# Nanobody variants against Cas2

The target is the CRISPR-associated endoribonuclease Cas2 from an unclassified Cenarchaeum.

Target sequence: MRNRYIVCYDVADPKRLHKTYKKMNGYGDPVQYSVFQCELSDMELLYMQDDLNGILNLQEDRVLIVNTGPSGNDISKHISTIGAPLKSRGDSAIII

Starting nanobody, numbered sequentially: EVQLVESGGGLVQAGGSLRLSCVASGISVSLRILAWYRQPPGNERDWVATIGLSQIKYADSVKGRFTVSRDNAKNTLYLQMNSLEPEDTATYYCWDERNNIWGQGTLVTVSS

The two are predicted to dock like this:
């Protein structure tokens, strides 16, 4: 069972921010600055959280992880955007 | 239902030691990212320590004095607190990062 997550991070230090960005590309696709969409099993979520705990300063940085339900669920009716949509690297469209 | 229950708090003199326990139910403490936080009287909750899969991290204010560990057989997270100072006075909470579940807290008072 895989769920879709929206992961938002606020990282104060530029070097940690870069490391966080690189790590998150291993788990999902960017939606916009510091926001990723990830499809993860329970074990993959655990590994992602452990990796982030290793990179972050747990007194200064924060991460919001929103579980949007099983990856097959259509959540588009709960999502609104303003302006141009962000596309992931490699010209793939991000479906939220 | 995931539940965390802290115990072991009490009154201790400065320089003393205390071990807090957090008993988990509904999850195994192995394969979990668990943390200790504390809330001093009249203040916000502060991060103390996190035990993850591959690493353990401590707030600078407690590094070298506090040790977090887990006992899989008892399904319990521990916080060993040594060289206690009056500034360590707080309600201590354990936290399950995955489920965002907090315990009820256990009060530690360090007298000078």
């Amino acid at each position: 069972m895989r769920n879709r997550y929206i992961v938002c991070y606020d990282v104060a230090d530029p070097k940690r921010l870069h490391k966080t960005y690189k790590k998150m590309n291993g788990y999902g696709d960017p939606v916009q600055y510091s926001v990723f969409q990830c499809e993860l099993s329970d074990m993959e979520l655990l590994y992602m959280q452990d990796d982030l705990n290793g990179i972050l300063n747990l007194q200064e940085d924060r991460v919001l992880i929103v579980n949007t339900g099983p990856s097959g669920n259509d959540i588009s009716k709960h999502i609104s955007t303003i302006g141009a949509p962000l596309k992931s690297r490699g010209d793939s469209a991000i479906i939220i | 239902e995931v539940q965390l229950v802290e115990s072991g708090g009490g009154l201790v003199q400065a320089g003393g030691s205390l071990r807090l326990s957090c008993v988990a139910s509904g999850i195994s403490v192995s394969l979990r990212i668990l943390a200790w936080y504390r809330q001093p009287p009249g203040n916000e909750r502060d991060w103390v320590a996190t035990i993850g899969l591959s690493q353990i991290k401590y707030a600078d204010s407690v590094k070298g004095r506090f040790t977090v560990s887990r006992d899989n057989a008892k399904n319990t997270l521990y916080l060993q607190m040594n060289s206690l100072e009056p500034e360590d006075t707080a309600t201590y909470y354990c936290w399950d990062e995955r489920n965002n579940i907090w315990g009820q807290g256990t009060l530690v008072t360090v007298s000078s």

All structures and outcomes here are computed predictions, not laboratory measurements.

## Glu97 to Gln

In the binder's CDR3, Glu97 hydrogen-bonds to target Asn53. With Gln there, predicted binding is about the same, and the starting design remains the baseline. Gln97 rests against target Gln49 instead, while binder Gln55 loses a hydrogen bond to target Asp50. The negative charge appears dispensable.

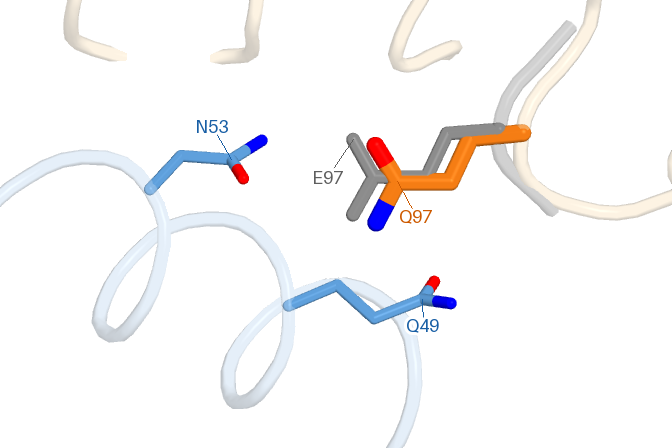
Glu97 to Gln near target Gln49 and Asn53, with the old side chain gray, the new one orange and target residues blue. Each close-up shows one of several predicted models, with close polar atoms joined by dashes; the text follows the consensus of the predictions, so the two can differ.

## Ile33 to Lys, Glu97 to Thr

Ile33 in CDR1 lies against target Leu46, Gln49 and Asp50, while Glu97 bonds to target Asn53. The variant is predicted to bind far worse, with no reliable placement on the target. Lys may fit poorly against the helix, or Thr may be too short to reach its partner.

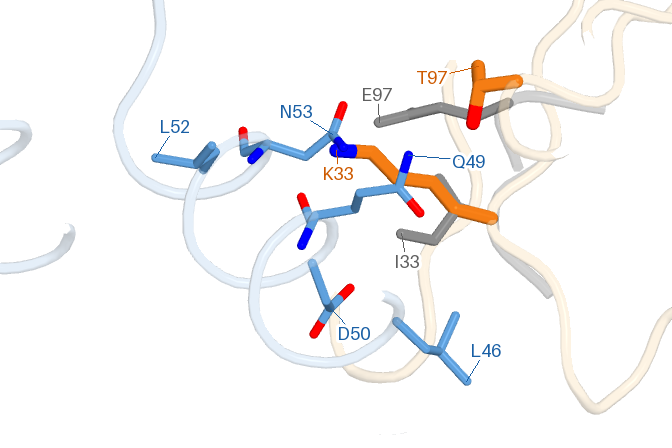
Ile33 to Lys and Glu97 to Thr near target Leu46, Gln49, Asp50 and Asn53.

## Ser54 to Ala

Ser54 in CDR2 hydrogen-bonds to target Asp50 through both backbone and side chain. Predicted binding is far worse with Ala, and no dependable complex emerges. Only a hydroxyl is removed, so its bond to the carboxylate is probably an anchor.

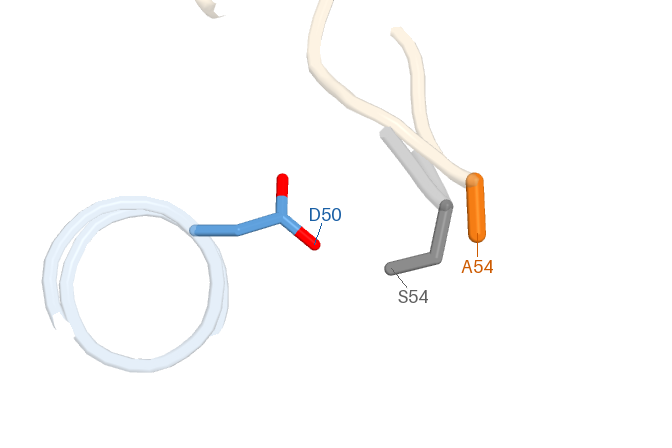
Ser54 to Ala beside target Asp50.

## Leu31 to Lys, Ile33 to Thr

In CDR1, Leu31 grazes target Leu46, and Ile33 covers Leu46, Gln49 and Asp50. Together the mutations are predicted to bind far worse, leaving the binder's position uncertain. Both reduce hydrophobic surface near target Leu46, but neither can be singled out.

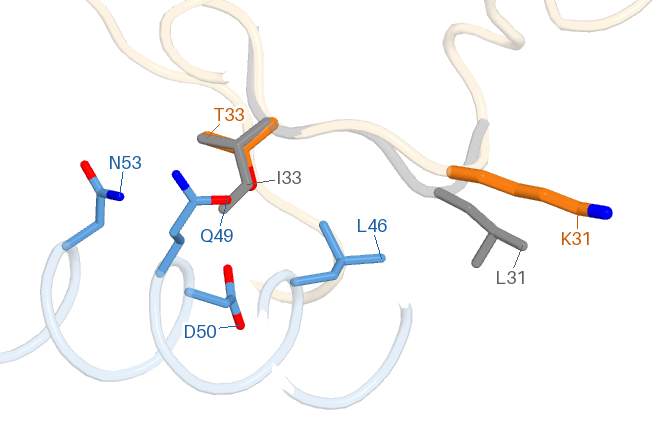
Leu31 to Lys and Ile33 to Thr near target Leu46, Gln49 and Asp50.

## Gln55 to Asn, Arg98 to Lys

Gln55 in CDR2 hydrogen-bonds to the backbone and side chain of target Asp50. Arg98 in CDR3 forms a salt bridge with target Asp42 and leans on Leu45. This pair is predicted to bind far worse and finds no convincing orientation. Both mutations conserve chemical class, so reach or shape may matter at one or both sites.

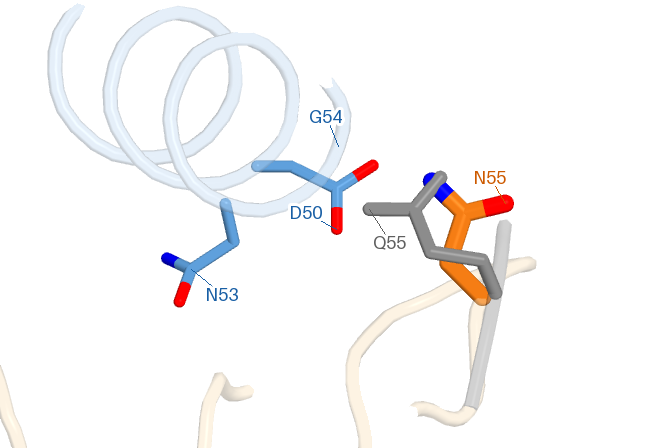
Gln55 to Asn near target Asp50, Asn53 and Gly54.

## Glu97 to Gln, Arg98 to His

Glu97 bonds to target Asn53, and Arg98 contacts target Asp42 and Leu45. The variant is predicted to bind better and becomes the baseline. Gln97 keeps the Asn53 bond. His98 trades the salt bridge for hydrogen bonds to the backbone and side chain of Asp42, and sits against Leu45 and Leu46. Since Gln97 alone was neutral, the gain likely comes from the ring covering both leucines, possibly with help from Gln97.

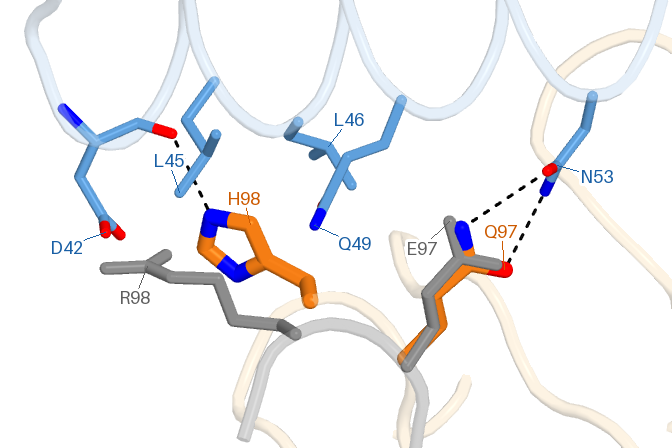
Glu97 to Gln and Arg98 to His near target Asp42, Leu45, Leu46 and Asn53.

## Ile33 to Met, Leu53 to Ser

Ile33 touches target Leu46, Gln49 and Asp50. Leu53 in CDR2 nestles against target Leu46, Tyr47 and Asp50, and its backbone bonds to Asp50. Binding is expected to be far worse, with no trustworthy arrangement. Ser probably leaves a hydrophobic patch uncovered, though the flexible Met may contribute.

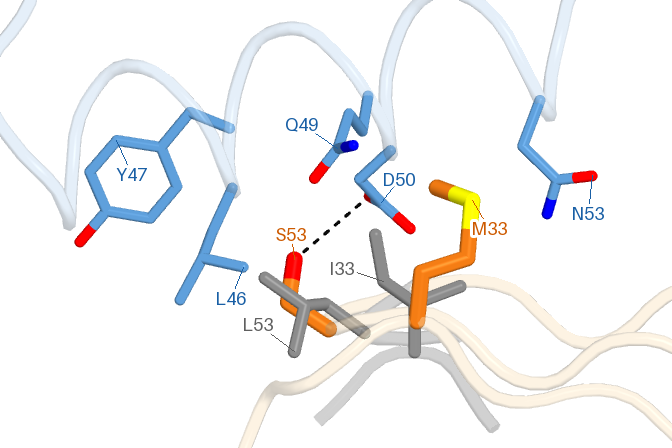
Ile33 to Met and Leu53 to Ser near target Leu46, Tyr47, Gln49 and Asp50.

## Ile33 to Arg, Leu53 to Gln

The same two binder residues flank target Leu46 and Asp50. This combination is also predicted to bind far worse and cannot be placed reliably. Any attraction between Arg and Asp50 seems insufficient to offset its bulk or the loss of two hydrophobic side chains.

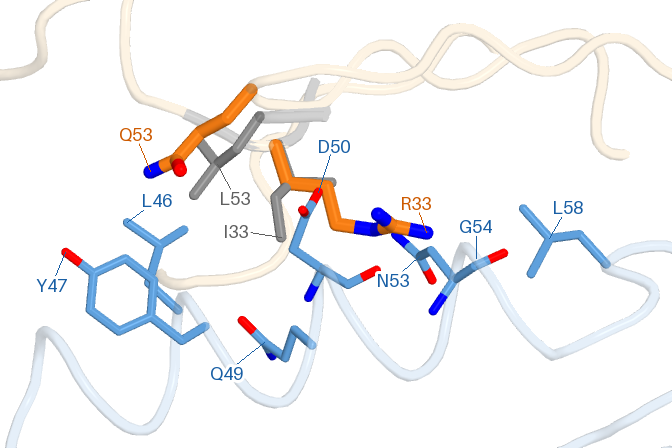
Ile33 to Arg and Leu53 to Gln near target Leu46, Tyr47, Gln49 and Asp50.

## Leu53 to Thr

Here only Leu53 changes, at its site against target Leu46, Tyr47 and Asp50. Thr is predicted to bind worse. It keeps the Leu46 contact and the backbone bond, and adds a side-chain hydrogen bond to Asp50, but no longer reaches Tyr47. Hydrophobic coverage seems worth more here than another polar bond.

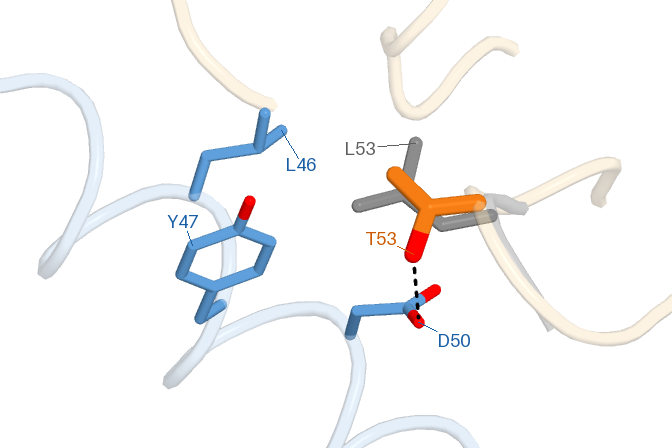
Leu53 to Thr near target Leu46, Tyr47 and Asp50.

## Ile33 to Asn

Ile33 meets target Leu46, Gln49 and Asp50 without hydrogen bonding. Asn is predicted to bind better and joins the baseline. It bonds to the backbone of Leu46 and still touches Asp50, suggesting that a compact amide suits this partly polar spot.

Elsewhere, binder Gln55 now bonds to target Asp50 through its own backbone instead of the target's and lies against it, and Gln97 gains contact with target Gln49. His98 loses both bonds to target Asp42, so these appear optional.

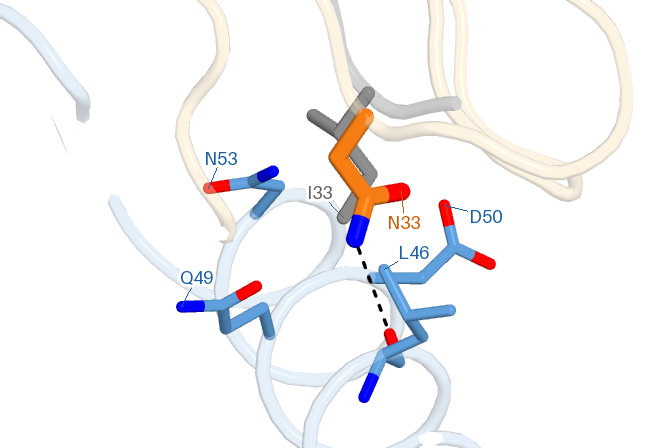
Ile33 to Asn near target Leu46, Gln49 and Asp50.

## Asn33 to Lys

Asn33 bonds to the backbone of target Leu46 and touches Asp50. On its own, Lys is predicted to bind far worse, with no settled complex. Both Ile and Asn fit here, so a long, charged side chain is probably hard to accommodate, even beside an aspartate.

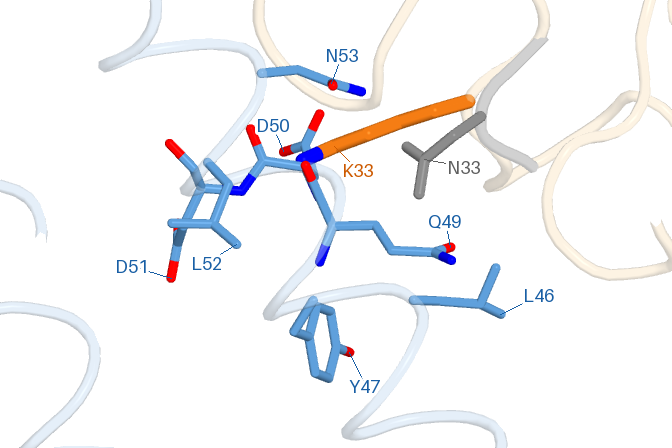
Asn33 to Lys near target Leu46, Gln49 and Asp50.

## Ser54 to Ala, with Asn33 present

In the current baseline, Ser54 still makes two hydrogen bonds to target Asp50. Once again Ala is predicted to bind far worse and yields no credible placement. The gains elsewhere apparently cannot replace this hydroxyl.

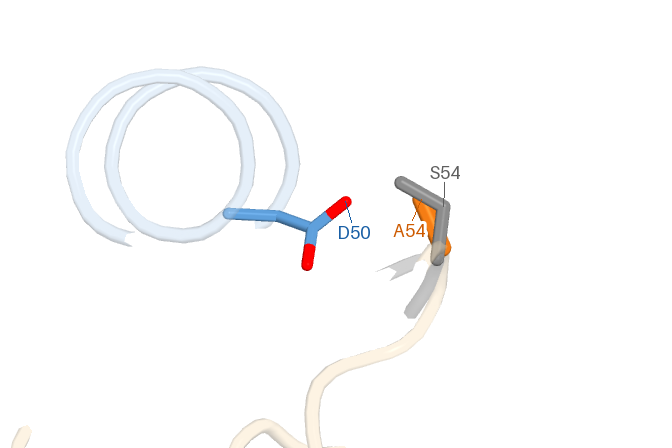
Ser54 to Ala next to target Asp50.

## Gln55 to Leu

Gln55 lies against target Asp50 and Gly54, with its backbone bonded to Asp50. Leu makes predicted binding far worse, and the orientation becomes uncertain. The contacts do not fully explain this, since Leu has the same backbone, but a branched hydrocarbon may be ill suited to such polar surroundings.

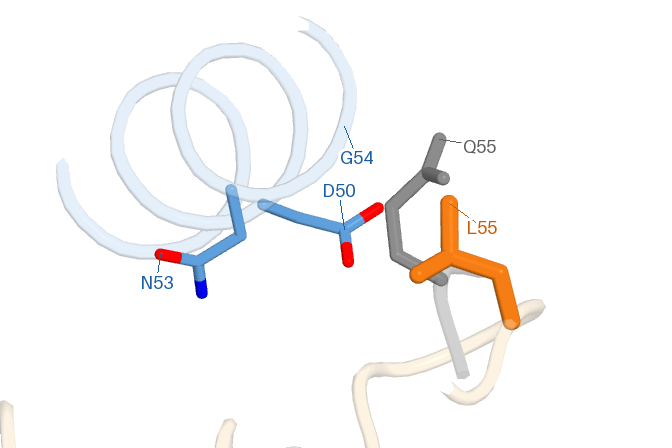
Gln55 to Leu near target Asp50, Asn53 and Gly54.

## Leu53 to Ile, Lys57 to Tyr

Leu53 covers target Leu46, Tyr47 and Asp50, while Lys57 in CDR2 bonds to the backbones of target Asn53 and Leu56. The variant is predicted to bind worse. Ile53 keeps the same contacts, but Tyr57 merely rests on target Asn53 and Gly54, and binder Gln55 loses its contacts. Lysine's amine suits the free carbonyls at a helix end, so its loss is the likelier cause, although Ile is not tested separately.

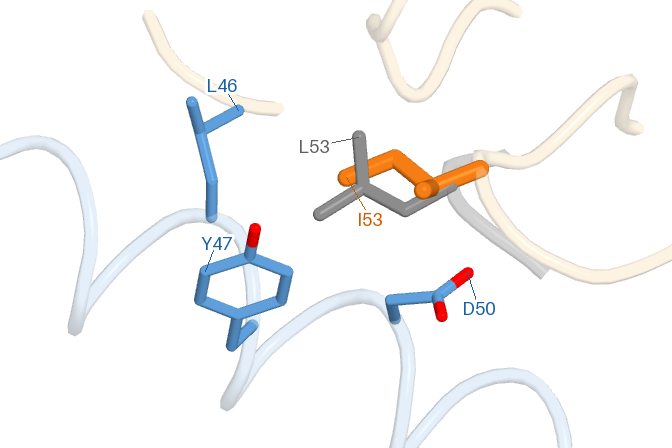
Leu53 to Ile near target Leu46, Tyr47 and Asp50.

## Gly52 to Ser

Gly52 in CDR2 only brushes target Asp50. With Ser, the design is predicted to bind better and becomes the baseline. The new hydroxyl bonds to Asp50, plausibly giving the carboxylate another donor for little added bulk. Binder Asn33 loses its Asp50 contact, and Gln55 gives up its backbone bond to Asp50 while gaining contact with target Asn53.

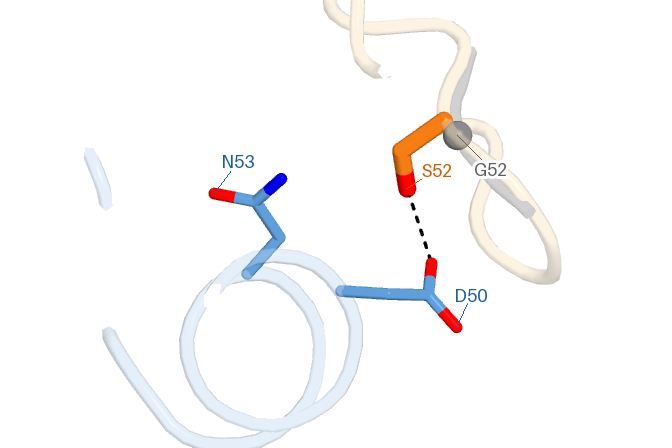
Gly52 to Ser near target Asp50 and Asn53.

## Arg32 to Tyr, Leu53 to Phe

Arg32 in CDR1 makes slight contact with target Leu46, and Leu53 sits against Leu46, Tyr47 and Asp50. The aromatic pair is predicted to bind far worse. Yet Tyr32 lies on Leu46, Phe53 retains the leucine's contacts, and only the contact between binder Gln55 and target Asp50 disappears. These contacts do not account for so large a drop.

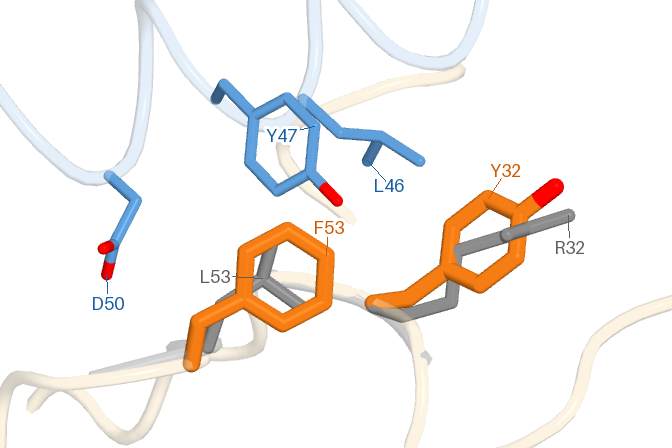
Arg32 to Tyr and Leu53 to Phe near target Leu46, Tyr47 and Asp50.

## Ser54 to Trp

Ser54 holds target Asp50 with two hydrogen bonds. Trp is predicted to bind far worse, giving no well-defined complex. With small Ala and large Trp both faring poorly, the missing hydroxyl is the likely common cause, perhaps compounded here by crowding.

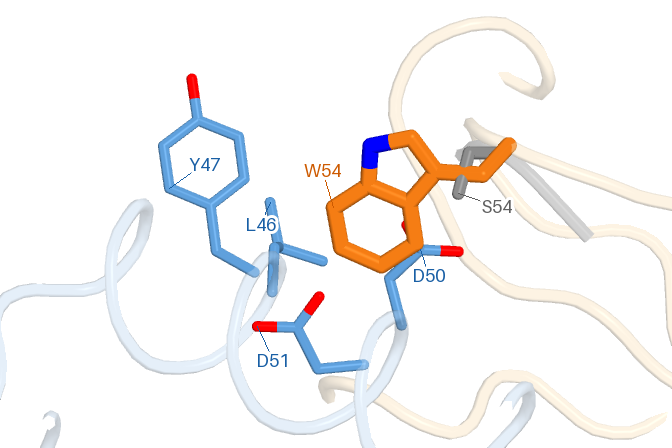
Ser54 to Trp near target Leu46, Tyr47, Asp50 and Asp51.

## Ser28 to Pro, Gln55 to Asn

Ser28 in CDR1 has no consistent target contact, while Gln55 lies against target Asp50, Asn53 and Gly54. Predicted binding is essentially unchanged, so the baseline stays. Pro28 makes no steady contact either, and Asn55 bonds to the backbone and side chain of Asp50. Binder Asn33 gains contact with Asp50, and Ser52 with target Asn53. Asn55 is tolerated here, so its earlier poor showing may reflect the accompanying Lys98 or the different baseline.

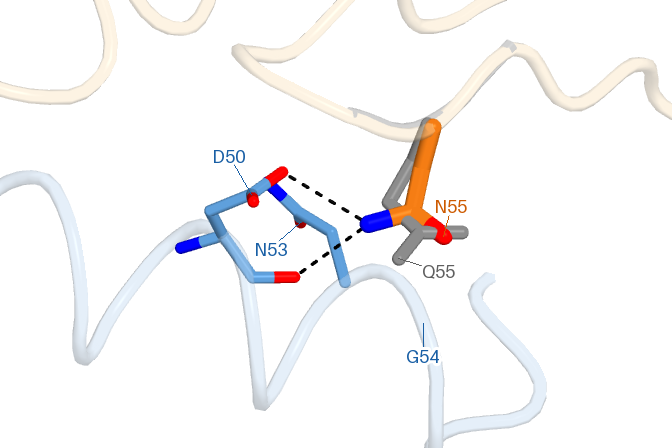
Gln55 to Asn beside target Asp50, Asn53 and Gly54.

## The resulting design and what the target favors

The best design carries Ile33 to Asn, Gly52 to Ser, Glu97 to Gln and Arg98 to His. It is predicted to bind far better than the start, with a confidently modelled interface.

Final sequence: EVQLVESGGGLVQAGGSLRLSCVASGISVSLRNLAWYRQPPGNERDWVATISLSQIKYADSVKGRFTVSRDNAKNTLYLQMNSLEPEDTATYYCWDQHNNIWGQGTLVTVSS

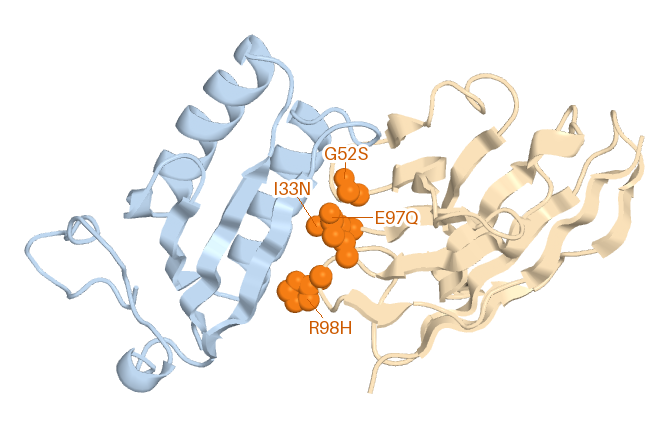
The final complex, with the target pale blue, the binder pale orange and the mutated side chains as orange spheres.

The predictions favor a binder that surrounds target Asp50 with small hydrogen-bond donors: the hydroxyls of Ser52 and Ser54, and the backbones of positions 53 and 54. Next to these, binder Leu53 covers target Leu46 and Tyr47, and His98 lies against target Asp42, Leu45 and Leu46 without needing a salt bridge.

Amides suit the polar face of the helix. Binder Asn33 bonds to target Gln49 and the Leu46 backbone, Gln97 bonds to target Gln49 and Asn53, and position 55 can take Gln or, in the final background, Asn. Binder Lys57 engages the backbones of target Asn53, Gly54 and Leu56. In the target loop beyond, Leu58 and Gln59 meet binder Trp47, and Gln59 also meets binder Ala59 and Asp60, none of which was varied.

The predictions argue against removing the Ser54 hydroxyl, or placing Lys at binder position 33, Thr at 53 or Leu at 55. Aromatics at 32, 53 and 57 also look unfavorable, though that evidence comes only from paired mutations.